# Fitting a nanobody to two helices of a rice enzyme

The surface covered in this tutorial is formed by two helices of phosphopantothenate--cysteine ligase 2 from rice (Oryza sativa subsp. japonica), and it mixes charged and nonpolar side chains. The binder is a 119-residue nanobody.

Target sequence: MAADPTTGGGEAESFFRAAPPLRDQDRVAGDLADFVARHSGSGGGGRLAGVVCVTSGGTTVPLEQRCVRYIDNFSSGQRGAASTEYFLKAGYAVIFIYRRGSKQPYCRFLPEDSFLDLFELGEESDIQVPESHAAVVKTAIRNYRKAIDEGLLLKLPFTTIFEYLQLLQMVGTAMNCLGRQGMFYLAAAVSDFYVPWESMAKHKIESASGPLNMQLNQVPKMLFILRKQWAPSAFCVSFKLETDPDILLQKAEAALRKYGMNVVVANELANYKDVVVMVTSNGRTTVRRPSKEDDVEEQLIDLLVEMHSEHIMQLNQDVHKLT

Starting nanobody: EVQLVESGGGVVQPGGSLRLSCAASGFTFSNYALYWYRQAAGIERELIASIYRGGSTNYVDSVKGRFTISRDNSENTMYLQMNSLRAEDTGLYYCATPYWLSGKYEDYWGQGTLVTVSS

In silico complex, binder last:
């Protein structure tokens, strides 16, 4: 086999060629273009701190073309949803690429299996929110409506690895014009392997007896392509989650170098809500929530915003040096 | 094939008015934001006005209050009404739209229409 001449582009092109079409692609492209143009720093109406793409939740890998069965890289979406709230509070516009059914910004308090507990029937069958929940629900509605109505939050849903990577490509290429004002906050749990769409008929196996055998292809390393080709000036944040604390930071440092990330946020599975370690070329910074009632994401986002502001300012210095 | 064609440029005295048009074809016009750019001699193109698919607009400070961008989705046409023109408004005016095609996100540009403001 001849060497692949691409910087990941040949494998990426093969992946996208083999993928089923993205549902509503033209509408998504229009919404995305509108959002990015609205928030361009030099010519836009808003003077934002930046524009961030947050990815959230986990991808699925369909096992059949009529996807009844799939492999799931589970993530609740808590990290992405909470982080989106704090980015919006910090004055960012947010593109939220999320797994359908995952935690949503401003809705993290919602009961998983008891949604109707937030409501009651009043007199004459009026629907109302009990006083015990009213303040929380009013605050959530106010914040959500503000974000949507002011055009600060664009939500792009996915379920499959195909949809996720197609959306990431669209957002990555669209955000390139933002230069250093763009950030990627890649908190989604992304599958490492997939079944090519055209191969799925070969993988239908009778369940009468014997083990199931499946052939999976590696998902192309789209972080490398994003960082090097689609949006090379953007500030890029990725996540590393491990069960073994002894190798966590070594893997995070390796990922930083391998993909050219600006920050790799290291998480241990046992305590990821309580503490994270930000790994950069300048060292490590530990972030801890003050109590169980606080979000670790609050300080994490504050620090990322500060680092991103410094990243933006580097362009101004480079321009002066070239004179 | 995506096409954008500007028209309506010309010579006008300071304080005068012009209306530019951008006729579009080859894509679903109503789904996309549209832009007007201006390029003075020796200067990089400057975004001056935007109209989003929902109809909201944005302007740079130097034209706010003088220029009005609009769109007619039924005619696939965008407009720029320019009032109270100044000498510094002289330049080549382009319309543009970002477009997603075959896995690429690209800006598409018209050929430009010349506006000259001279006393």

The site lies within target residues Q25 to R38 and Q169 to A174. Numbering is sequential along each chain rather than by an antibody scheme. All structures and outcomes here are computed, not measured.

Every swap is made in the binder, and each mutant is built on and compared with the running best. Initially that is the starting nanobody, which has no reliable placement on the target.

## N31->I and S56->D

N31 in CDR1 and S56 in CDR2 have no established contacts. Can these swaps be regarded as beneficial?

Prediction: No, they are inconsequential. The mutant also lacks a dependable pose.

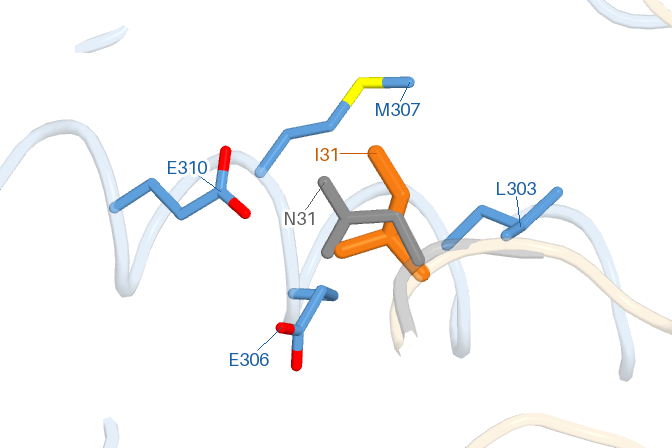
N31->I near target L303, E306, M307 and E310, with the old binder overlaid on the new pose (old side chain gray, new orange, target residues blue). The close-ups each come from a single predicted structure, whose polar contacts are dashed; the description keeps to bonds found in a majority of the models.

## N31->T, S56->D and K104->E

These swaps add negative charge to the unplaced binder, including a reversal in CDR3. Would it bind better or worse?

Prediction: Neither; about the same. Its placement stays uncertain.

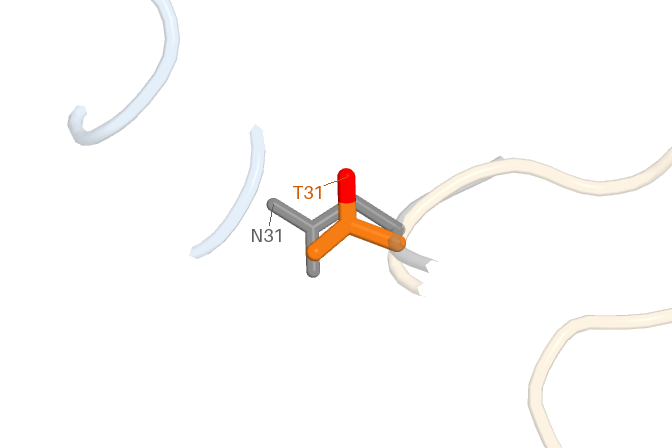
N31->T, old binder overlaid on the new pose, with no target residue close enough to draw.

## N31->T and Y99->F

Binder Y99 in CDR3 loses its hydroxyl and N31 becomes threonine; neither has a known partner. What does this do to the interaction?

Prediction: Nothing notable. No convincing pose emerges.

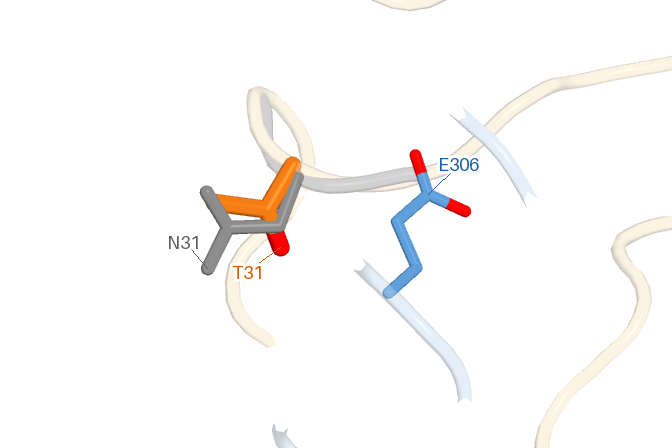
N31->T near target E306, old binder overlaid on the new pose.

## N58->L and Y105->M

Nonpolar side chains replace CDR2 and CDR3 residues whose contacts are unknown. What is the consequence for binding?

Prediction: None. The binder remains unplaced.

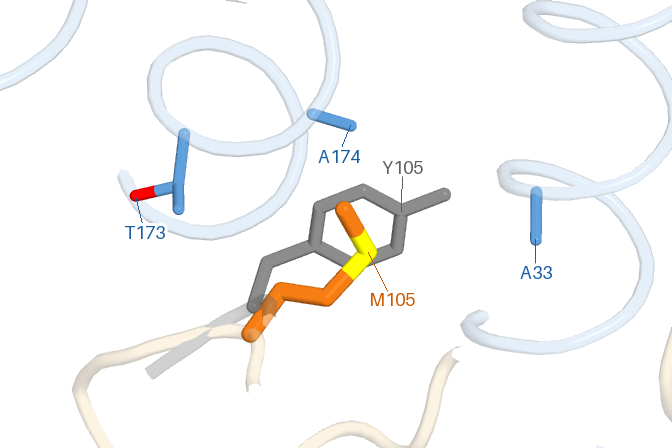
Y105->M with target A33, T173 and A174.

## N31->T, S56->D and N58->Y

CDR1 gains a threonine and CDR2 an acid and a ring, with no established contacts to lose. Should you expect a boost?

Prediction: No, expect no change. The starting nanobody remains the running best.

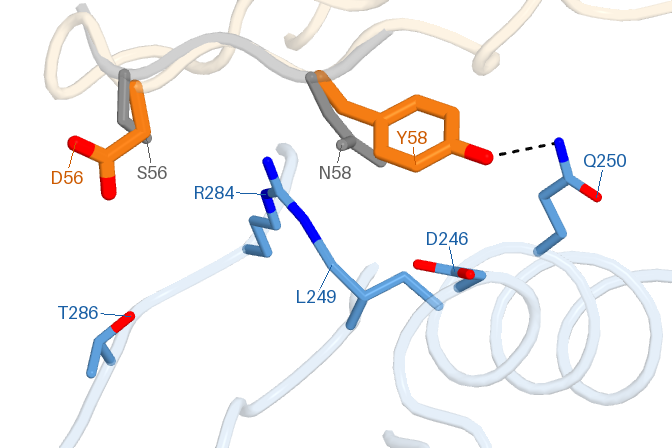
N58->Y and S56->D near target D246, L249, Q250, R284 and T286, old binder overlaid on the new pose.

## N31->T and A33->G

Both swaps fall in the still unplaced CDR1, the second removing a methyl group. Can they be regarded as beneficial?

Prediction: Yes, greatly, and both are carried forward. A defined pose appears: binder G33 hydrogen-bonds through its backbone to target D34, while T31 grazes target D26 and G30. Glycine may help the loop approach the helix, though neither swap is tested alone.

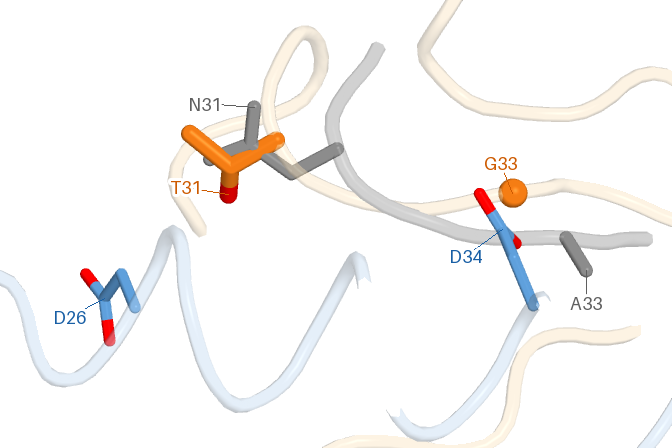
N31->T and A33->G with target D26 and D34.

## G33->A and E106->T

Binder G33 bonds to target D34, while E106 in CDR3 has no lasting contact. Would this mutant bind better or worse than the running best?

Prediction: Far worse. The defined pose disappears, plausibly because the backbone bond is disturbed.

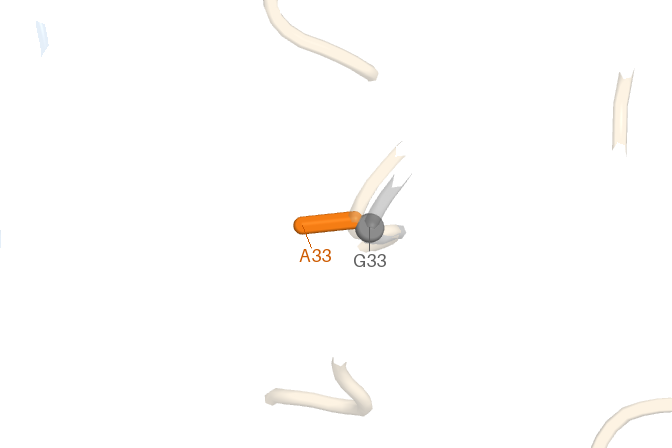
G33->A, old binder overlaid on the new pose, with no target residue within drawing range.

## G33->R and R53->K

Binder G33 and R53 both hydrogen-bond to target D34. R53, in CDR2, also lies against target R27 and G30 and salt-bridges D31. What does replacing both do to the interaction?

Prediction: It loosens sharply, leaving no reliable pose. Either swap could upset the hold on the two aspartates.

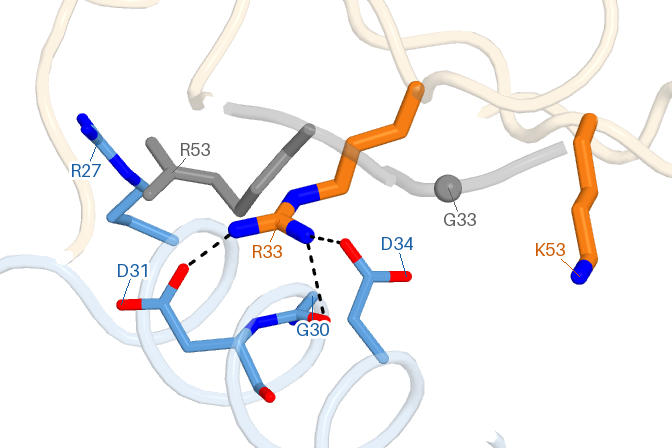
G33->R and R53->K with target R27, G30, D31 and D34.

## G33->A and S56->D

Binder S56 brushes target R38, a possible partner for aspartate, and G33 holds target D34. Which word describes the effect on binding?

Prediction: Decline, a steep one. The pose is lost despite the possible charge pairing.

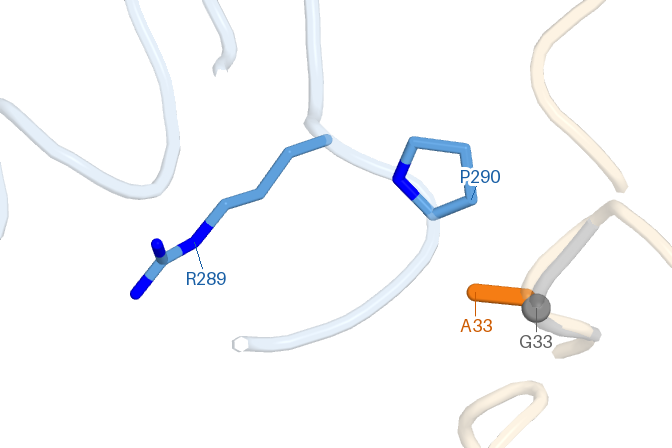
G33->A near target R289 and P290, old binder overlaid on the new pose.

## G33->A and G54->S

Two binder glycines gain side chains: G33, bonded to target D34, and G54, without a steady partner in CDR2. Should you expect a boost?

Prediction: No, expect a large decline. Placement becomes uncertain, and either swap might restrict its loop.

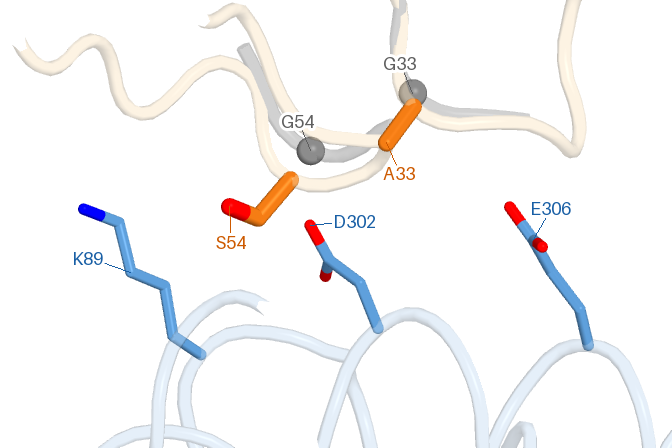
G33->A and G54->S near target K89, D302 and E306, old binder overlaid on the new pose.

## S30->D and G33->A

In CDR1, binder S30 makes no stable contact, while G33 bonds to target D34. Can this pair be regarded as beneficial?

Prediction: No, it is strongly detrimental. Every mutant restoring A33 loses the pose, which implicates alanine in this background.

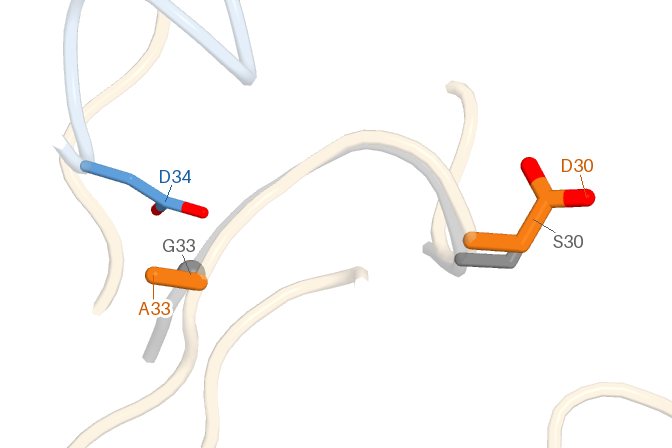
G33->A and S30->D with target D34.

## T31->R, G54->D and Y105->W

Binder T31 grazes the first helix and G54 lacks a partner. Y105 rests on target A29, L32, A33, M170 and A174, hydrogen-bonding to the A29 backbone. Would this mutant bind better or worse?

Prediction: Far better, and it becomes the running best. W105 keeps that packing and trades the A29 bond for bonds to target T173 and the M170 backbone. D54 salt-bridges target R38, while R31 only skims the helix. The broad indole between the helices and the new charge pair probably share the credit.

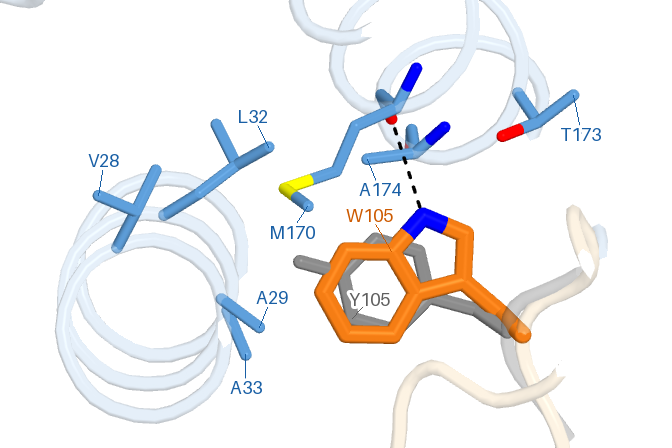
Y105->W with target V28, A29, L32, A33, M170, T173 and A174.

## G33->R, Y52->D, R53->Q, D54->Y and W105->H

Together, binder G33, Y52, R53 and D54 engage target D31, D34 and R38, while W105 spans both helices. What do these swaps do to the interaction?

Prediction: They loosen it, and the pose changes. R33 salt-bridges target D34, but Q53 hardly reaches it, D52 and Y54 lack steady contacts, and H105 moves to target Y98. Losing the CDR2 salt bridges and the indole likely outweighs the gains.

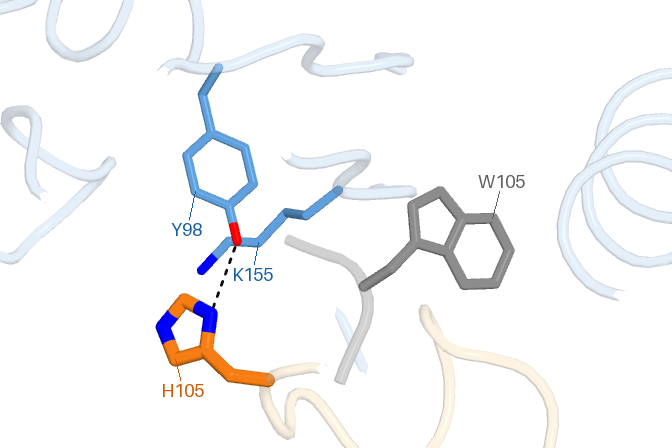
W105->H near target Y98 and K155, old binder overlaid on the new pose.

## S30->D, G33->V, D54->E, L101->T and W105->Y

Binder G33 bonds to target D34, D54 pairs with target R38, and W105 covers the nonpolar patch. S30 and CDR3's L101 have no steady partners. What happens to binding?

Prediction: Improvement. All five swaps are carried forward. V33 nestles against target D34 and A37, so glycine is not essential in this background. Y105 resumes its earlier contacts, while D30, E54 and T101 hold nothing steadily. Elsewhere, binder T28 gains hydrogen bonds to target D26, and binder Y35 loses its contacts with D34 and A37. The new CDR1 contacts may explain the gain, but no swap is isolated.

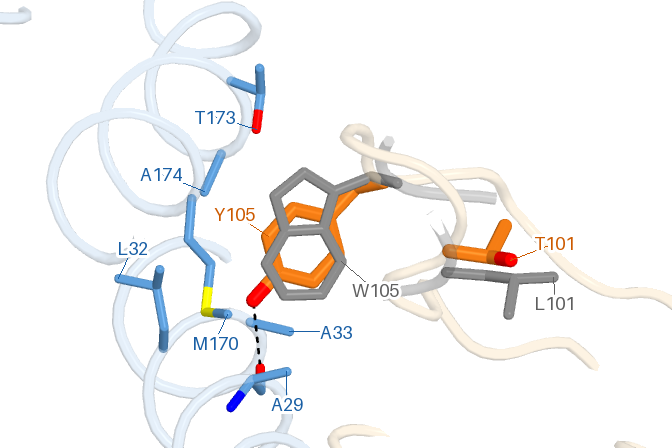
W105->Y and L101->T with target A29, L32, A33, M170, T173 and A174.

## T101->K and Y105->W

Binder T101 has no lasting contact, and Y105 lies on the nonpolar patch, bonded to target A29. Should you expect a boost?

Prediction: Yes, a boost is likely, and both swaps are kept. W105 recovers its bonds to target M170 and T173, although binder W100 leaves target A29. Since K101 finds no partner, tryptophan is the likelier cause.

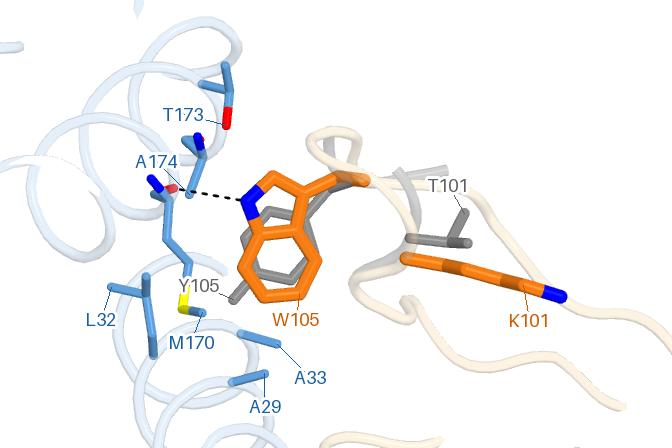
Y105->W and T101->K with target A29, L32, A33, M170, T173 and A174.

## P98->L, K101->T and W105->Y

This mutant undoes the previous two swaps and replaces binder P98, which sits against target A33 from CDR3. Can that be regarded as beneficial?

Prediction: No, it is highly detrimental. L98 only grazes A33, Y105 bonds to target A29 instead of M170 and T173, and binder T28 releases target D26. Losing both proline and tryptophan may compound the cost.

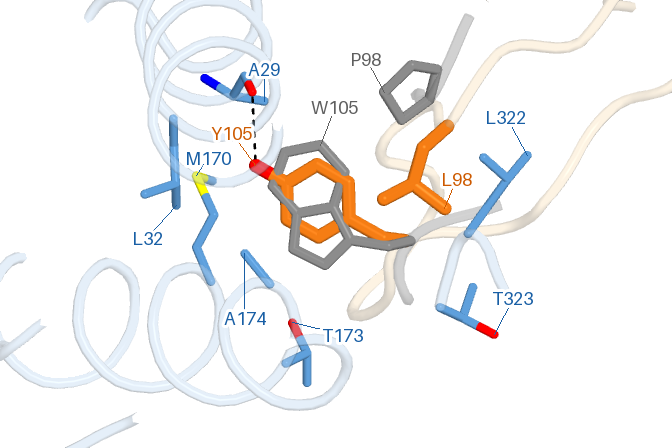
W105->Y and P98->L with target A29, L32, M170, T173, A174, L322 and T323.

## G55->K and N58->K

Two CDR2 residues without steady target contacts become lysines. Would this mutant bind better or worse?

Prediction: Probably worse. K55 finds no partner and K58 just reaches target G43, so the contacts offer no clear explanation.

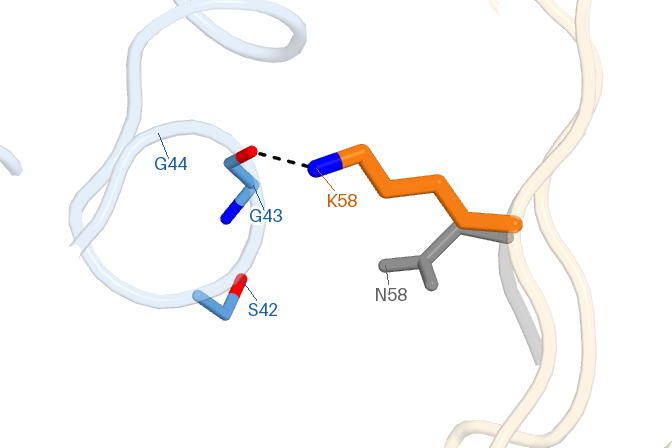
N58->K with target S42, G43 and G44.

## P98->V

Only binder P98, resting on target A33, changes. What does valine do to the interaction?

Prediction: It loosens it. V98 makes little contact with A33, and binder Y52 leaves target D34 and picks up G43. As leucine also loses this packing, proline's ring likely supplies a fit or loop shape that branched side chains cannot.

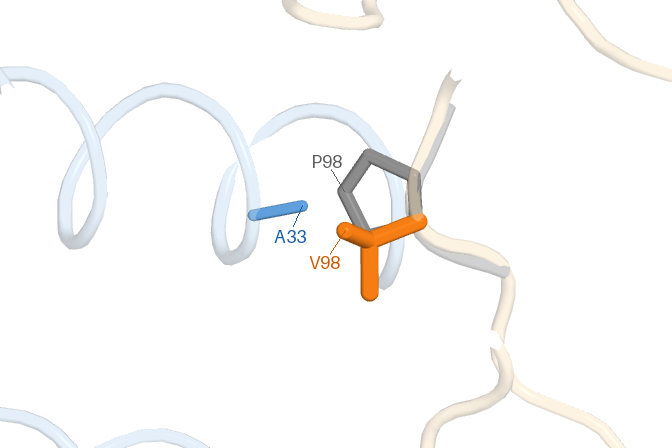
P98->V with target A33.

## W100->L and W105->L

In CDR3, binder W100 lies against target Q25, Q169 and M170, and W105 bridges the helices. Which word sums up the effect on binding?

Prediction: Decline. Both leucines still pack, and L105 makes backbone hydrogen bonds with target T173 and A174. Target D26 gains a salt bridge to binder R31 but loses its bonds to T28. Leucine probably fills this surface less well, though the two swaps cannot be separated.

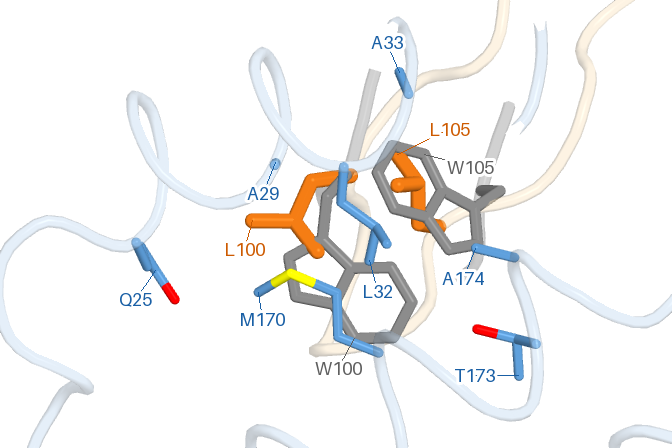
W105->L and W100->L with target Q25, A29, L32, A33, M170, T173 and A174.

## The resulting design

The overall best is the mutant made by T101->K and Y105->W, predicted to bind far better than the start. Its net swaps are S30->D, N31->R, A33->V, G54->E, L101->K and Y105->W.

Final nanobody: EVQLVESGGGVVQPGGSLRLSCAASGFTFDRYVLYWYRQAAGIERELIASIYREGSTNYVDSVKGRFTISRDNSENTMYLQMNSLRAEDTGLYYCATPYWKSGKWEDYWGQGTLVTVSS

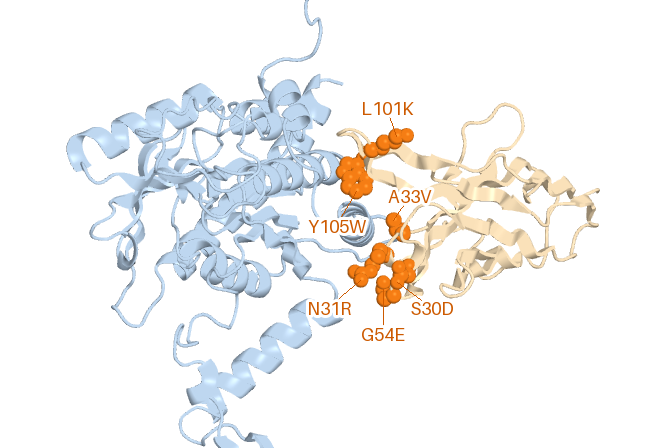
The whole final complex, target pale blue and binder pale orange, with side chains that differ from the start as orange spheres.

## What this target wants

The predictions favor a large aromatic at binder position 105, preferably tryptophan, which covers target A29, L32, A33, M170 and A174 and hydrogen-bonds to T173 and the M170 backbone. W100 extends that packing, and proline at 98 fits against target A33.

Along the first helix, they favor complementary charges and hydrogen bonds. In the best model, binder R31 and R53 pair with target D31, and E54 now pairs with target R38, although R31 and E54 also sit near like charges. Binder T28 and Y32 bond to target D26, while V33 and Y52 lie against target D34 and A37.

Binder position 33 appears to depend on its surroundings: glycine and valine each feature in gains, whereas alanine and arginine do not. The predictions argue most directly against replacing P98. They also disfavor shrinking both tryptophans, combinations that remove R53 and, less certainly, adding lysines at 55 and 58.